Q: The target is a ribbon-helix-helix domain-containing protein from Alphaproteobacteria: MDQVAFDPTVRKRSVTIAGHRTSVSLEEPFWDALKDLAKARGQSVNDMVTEIDAGRSGNLSSAIRIKVLEAYREAPSYKESRRRVG

The starting design is a 92-residue minibinder: PLPLSEAGKKLPKEKRDFIRDDAEVIAFMLRDVARKYRKGARKKGMSEQEMKEYLYNHSGKDLAKDFLKSQGGSKADFDIALDLVKKLFVDQ

Where do they meet?

A: The structures and binding effects here are all computed, not measured. The binder's second and third helices cover a hydrophobic patch formed by target Pro29, Phe30, Leu69 and Tyr72, and gather around Phe6 on a target loop. Salt bridges reach target Asp36, Arg65, Arg73 and Arg82. Each trial changes the current lead, initially the starting design, and is compared with it.

Q: Is tryptophan in place of binder Phe28 a gain or a loss?

A: Neither, by prediction. The larger ring on the second helix keeps target Ser77, Tyr78 and Ser81 but gives up Tyr72. A tie leaves the current lead unchanged.

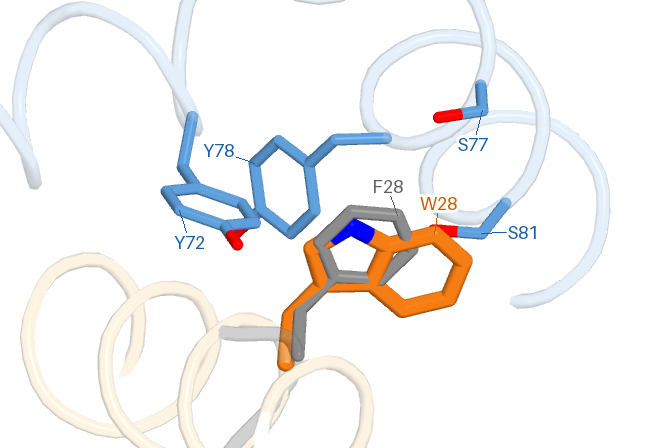
Tryptophan (orange) in place of Phe28 (gray), with target Tyr72, Ser77, Tyr78 and Ser81 (blue). Throughout, dashed lines are the polar contacts of just the one model drawn; the text counts only contacts that most of the models share.

Q: Would you keep phenylalanine in place of Tyr37, with threonine in place of Tyr54?

A: Predicted binding doesn't shift, so neither is kept. Phenylalanine lacks the hydroxyl that bonded to target Asp32 but still covers Val4, Phe6 and Pro29. Threonine, on the third helix, still reaches target Phe6 and Pro8.

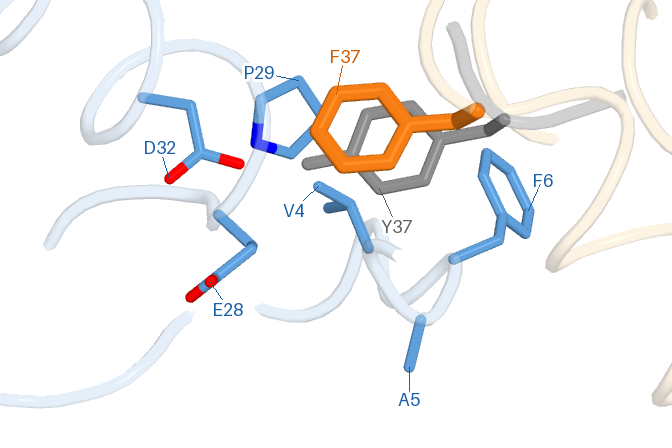
Phenylalanine in place of Tyr37, near target Phe6, Pro29 and Asp32.

Q: Isoleucine in place of Asp21, glutamine in place of Tyr37: good idea or bad?

A: Bad; predicted binding drops sharply, and no reliable complex emerges. The pair removes the acid paired with target Arg82 and the ring against target Phe6 and Pro29. Either loss could be responsible.

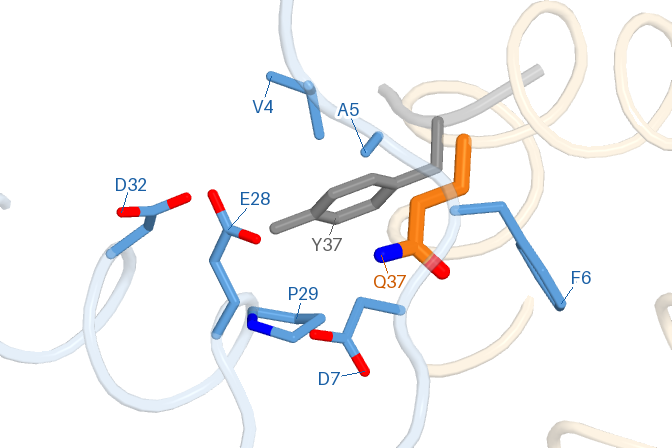
Glutamine in place of Tyr37, near target Phe6, Pro29 and Asp32.

Q: Does valine in place of Ile26, with tyrosine in place of Asp66, cost anything?

A: Yes, modelled binding weakens. The shorter valine no longer reaches target Leu69. Tyrosine, on the third helix, hydrogen-bonds to target Ser62 but forfeits the salt bridge to Arg65, and neighbouring packing thins.

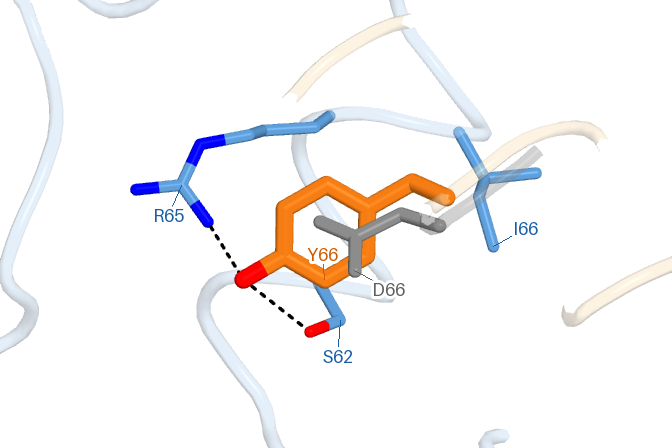
Tyrosine in place of Asp66, near target Ser62 and Arg65.

Q: Does phenylalanine in place of Met29, again with tyrosine in place of Asp66, strengthen binding?

A: No, predicted binding is comparable. Phenylalanine adds target Pro29 to methionine's contacts in the central patch, while binder Val25 and Ile26 lose target Leu69 and the bridge to Arg65 goes. These effects may cancel.

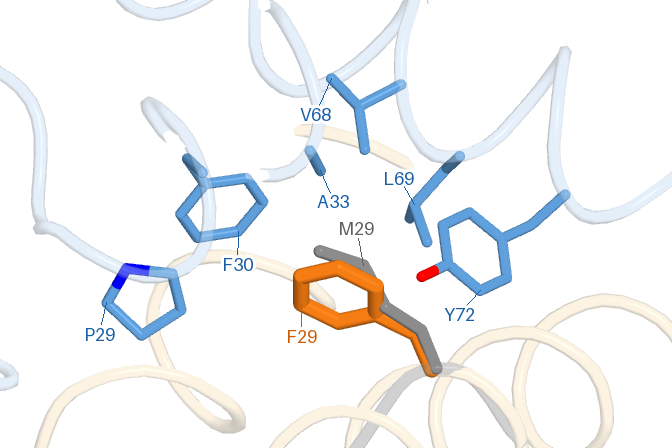
Phenylalanine in place of Met29, near target Pro29, Phe30, Leu69 and Tyr72.

Q: Gain or loss for glutamine in place of Met29 and serine in place of Asp32?

A: A large predicted loss, with no dependable placement of the binder. Methionine lay against target Phe30, Val68 and Leu69, and aspartate hydrogen-bonded to Tyr72. Burying a polar amide there is plausibly costly, though serine may contribute.

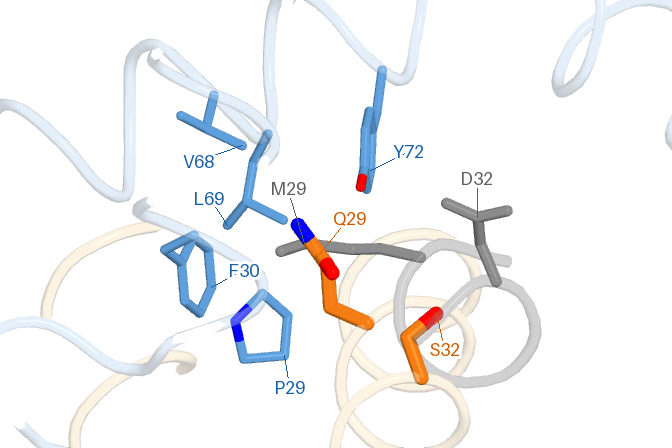
Glutamine in place of Met29 and serine in place of Asp32, near target Phe30, Leu69 and Tyr72.

Q: Would you keep leucine in place of Phe28, with serine in place of Asp66?

A: Drop them; computed binding suffers badly and the binder's position becomes uncertain. The ring against target Tyr78 and the charge facing target Arg65 vanish together, so their effects can't be separated.

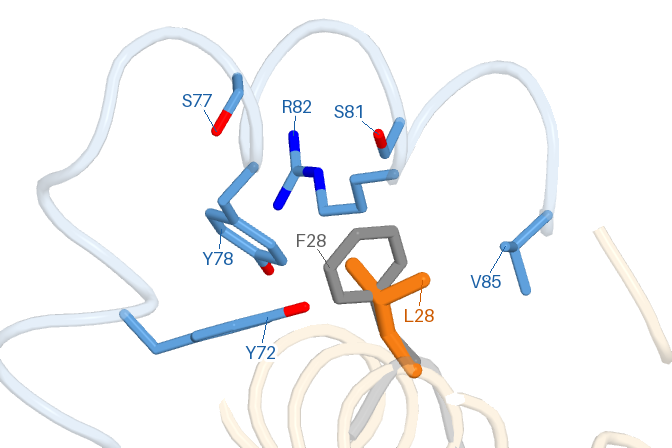
Leucine in place of Phe28, near target Tyr72, Tyr78 and Ser81.

Q: Is histidine in place of Asp66, with phenylalanine in place of Ser70, a good idea?

A: No, predicted binding drops. Histidine touches target Ile66 instead of Ser62 and Arg65. Serine only grazed target Ile66, and phenylalanine finds no lasting partner to offset the missing salt bridge.

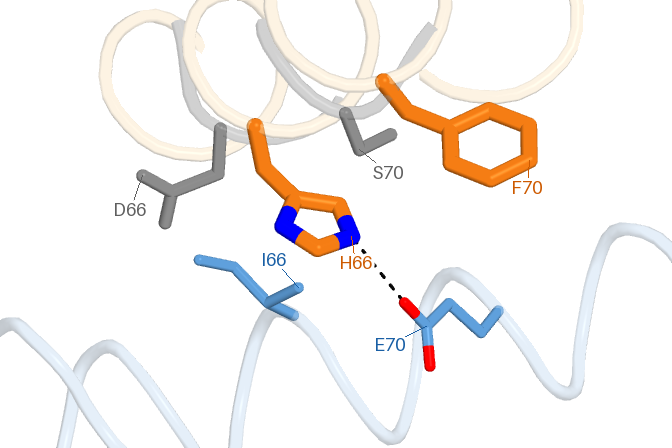
Histidine in place of Asp66 and phenylalanine in place of Ser70, near target Ile66 and Glu70, with the old binder overlaid on the new pose.

Q: Is there a cost to glycine in place of Ala41 and arginine in place of Ser70?

A: Yes, expected binding falls. Glycine nearly loses alanine's contact with target Phe6 and may loosen the second helix. Arginine pairs with target Glu70 but sits near Arg73, which may repel it.

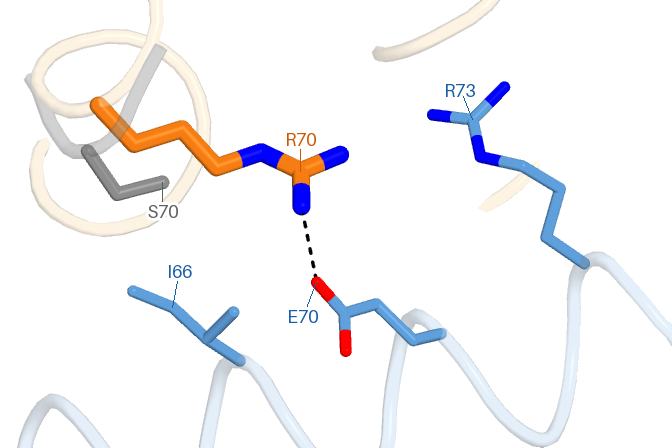
Arginine in place of Ser70, near target Glu70 and Arg73.

Q: Is phenylalanine in place of Val33 predicted to bind more strongly?

A: Yes, far more strongly, and this becomes the current lead. From the second helix, valine reached only target Pro29; the ring also reaches Phe30 and Tyr72. This lone change probably works by covering more of the hydrophobic patch.

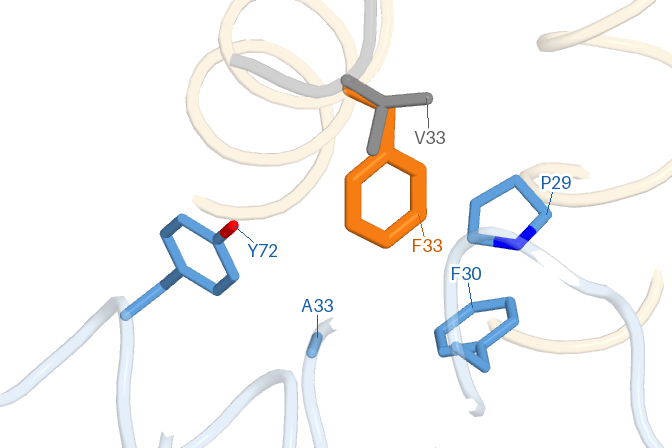
Phenylalanine in place of Val33, near target Pro29, Phe30 and Tyr72.

Q: Are arginine in place of Lys36 and valine in place of Leu63 a gain or a loss?

A: A predicted gain, and both carry forward. Arginine keeps the salt bridge to target Asp36 and also lies against Asp32, suiting that acidic edge. Valine retains leucine's contacts with target Phe30, Arg65 and Leu69. Neither can be credited alone.

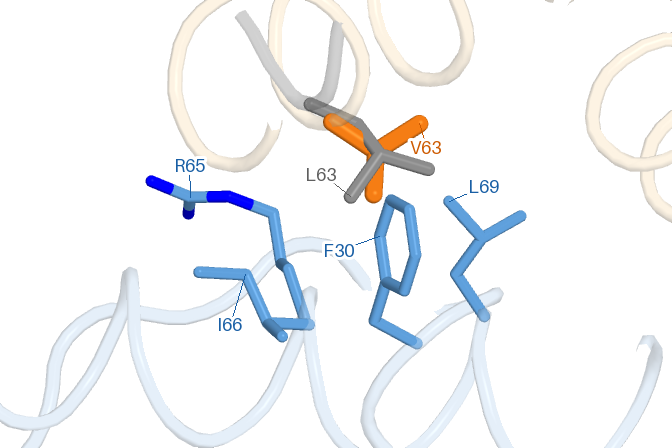
Valine in place of Leu63, near target Phe30, Arg65 and Leu69.

Q: Keep or drop isoleucine in place of Asp22 and alanine in place of Tyr54?

A: Keep both; modelled binding improves. Isoleucine surrenders a salt bridge to target Arg73. Alanine loses a hydrogen bond to target Pro8's backbone but still touches Phe6 and Pro8. Binder His58 now meets target Pro8 and Thr9, perhaps given room by the smaller neighbour, though the contacts don't fully explain the gain.

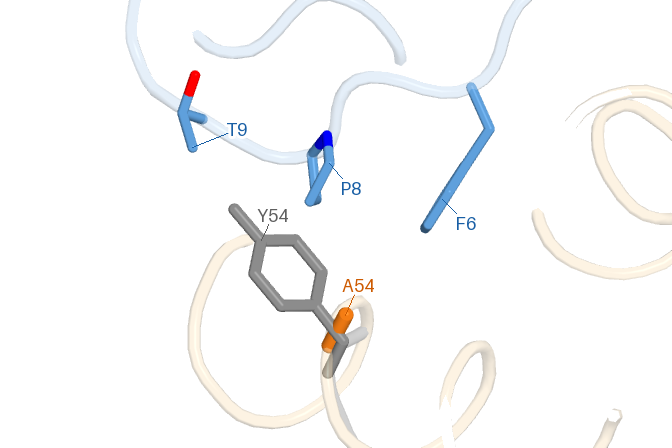
Alanine in place of Tyr54, near target Phe6, Pro8 and Thr9.

Q: Arginine in place of Phe33, isoleucine in place of Leu55: good idea or bad?

A: Bad; predicted binding falls steeply. Arginine bonds to target Asp36 and Tyr72 but abandons Phe30, while isoleucine stays on target Phe6 as leucine did. A charge in the hydrophobic patch is the likelier cause, though it isn't isolated.

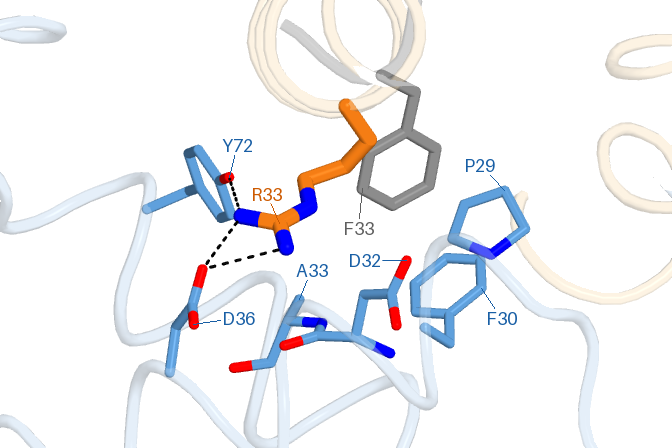
Arginine in place of Phe33, near target Phe30, Asp36 and Tyr72.

Q: Do leucine in place of Ser59 and proline in place of Asp62 cost anything?

A: No, computed binding holds, and the current lead stays. On the third helix, leucine extends from target Phe30 to Glu27 and Pro29. Proline removes both a salt bridge to target Arg65 and a likely repulsion from Glu27, possibly an even trade.

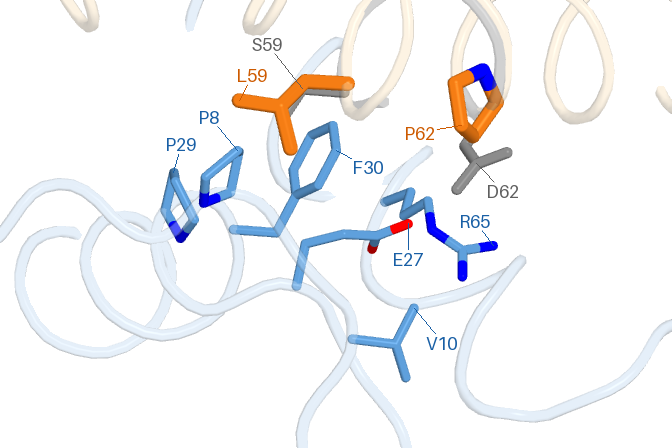
Leucine in place of Ser59 and proline in place of Asp62, near target Glu27, Phe30 and Arg65.

Q: Is binding stronger with alanine in place of Val25 and asparagine in place of His58?

A: No, it is predicted to be similar, so neither is adopted. Alanine loses target Leu69 and Tyr72 but keeps Arg73 and Tyr78, with a backbone hydrogen bond to the latter. Asparagine keeps target Pro8 and loses Thr9.

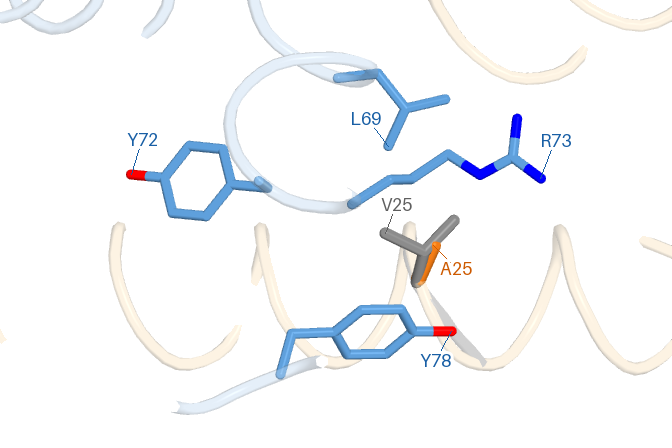
Alanine in place of Val25, near target Leu69, Tyr72, Arg73 and Tyr78.

Q: Is methionine in place of Phe33 a gain or a loss?

A: A predicted wash, so phenylalanine stays. Methionine loses target Tyr72 but still spans Pro29 and Phe30. That suggests hydrophobic reach to target Phe30, which valine and arginine both lack, matters more than a ring.

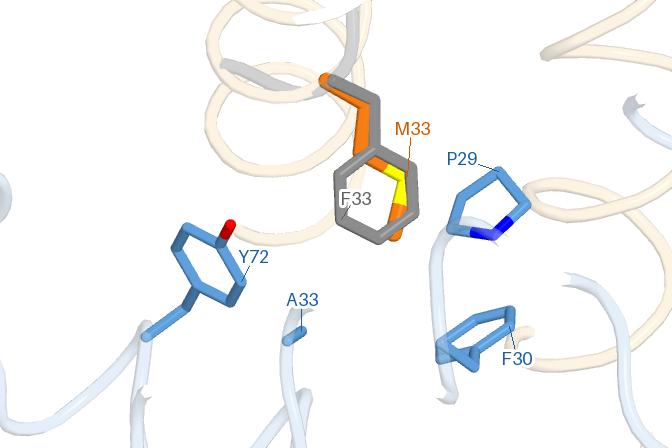
Methionine in place of Phe33, near target Pro29, Phe30 and Tyr72.

Q: Would you keep tyrosine in place of Met46?

A: Expected binding is about the same either way, so methionine remains. Both rest against target Phe6 from a binder loop, and the ring finds no additional partner.

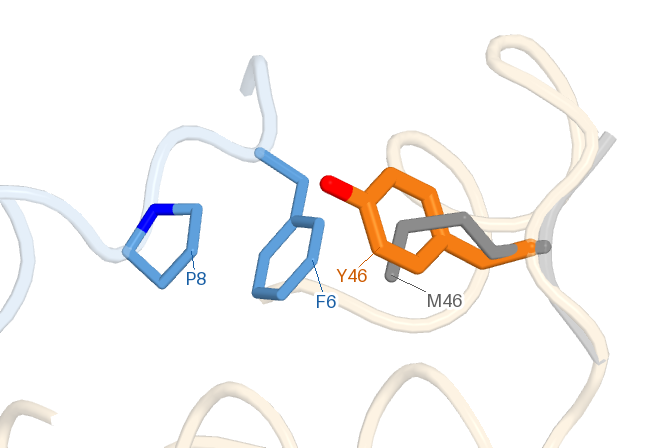
Tyrosine in place of Met46, near target Phe6 and Pro8.

Q: Methionine in place of Lys43, isoleucine in place of Phe67: good idea or bad?

A: Neither; predicted binding holds steady, and the current lead stands. Binder position 43 only brushes target Gln3 before and after. Isoleucine keeps target Ile66 but loses Leu69, and binder Asp62 loses its bridge to target Arg65. The contacts don't show why this is tolerated.

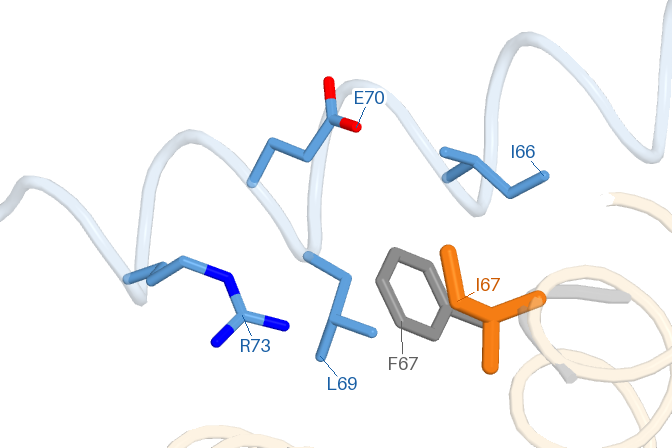
Isoleucine in place of Phe67, near target Ile66 and Leu69.

Q: Does valine in place of Gly40, with tryptophan in place of Ser59, cost anything?

A: Yes, a great deal of predicted binding. Valine presses on target Phe6, which glycine only skimmed. Tryptophan adds target Phe6, Pro8, Glu27 and Pro29 to serine's Phe30 contact. But binder Ala41 and Met51 lose target Phe6, and binder Ala54 loses target Pro8, suggesting the added bulk disturbs that loop's fit.

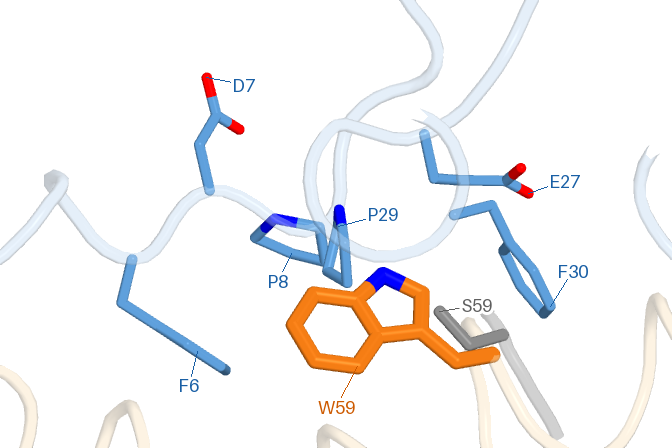
Tryptophan in place of Ser59, near target Phe6, Pro8 and Phe30.

Q: Which design comes out best overall?

A: The one with isoleucine in place of Asp22, phenylalanine in place of Val33, arginine in place of Lys36, alanine in place of Tyr54 and valine in place of Leu63. It is predicted to bind far better than the start, with a confidently modelled interface: PLPLSEAGKKLPKEKRDFIRDIAEVIAFMLRDFARRYRKGARKKGMSEQEMKEALYNHSGKDVAKDFLKSQGGSKADFDIALDLVKKLFVDQ

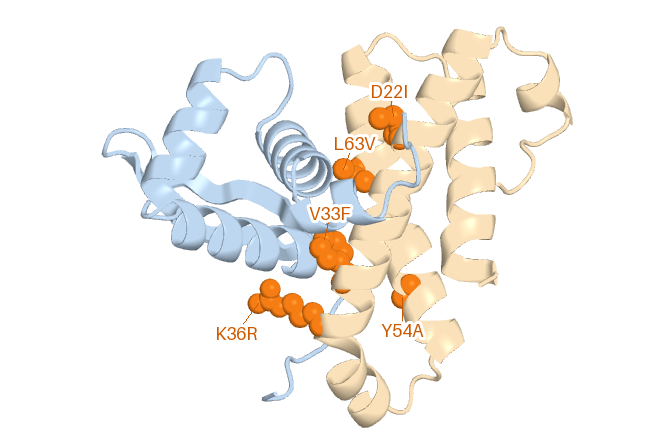
The final complex, with the target pale blue, the binder pale orange and side chains that differ from the start as orange spheres.

Q: What does this target want from a binder?

A: The predictions favor hydrophobic cover over target Pro29, Phe30, Leu69 and Tyr72. The clearest case is binder position 33, where phenylalanine or methionine serves, supported by nonpolar residues at 29 and 63. Aromatic rings at binder 28 and 37 look worth keeping, though that evidence comes partly from paired changes. Target Phe6 sits among binder Tyr37, Ala41, Met46, Met51 and Leu55, with a small residue sufficient at 54.

At the edges, the favored design sets binder Arg36 against target Asp36, binder Asp66 against target Arg65 and binder Asp21 against target Arg82, while binder Asp32 hydrogen-bonds to target Tyr72. The paired trials caution against polar or charged side chains at binder 29 and 33, large ones at 70, and combined bulk at 40 and 59, where extra contacts accompany much weaker predicted binding.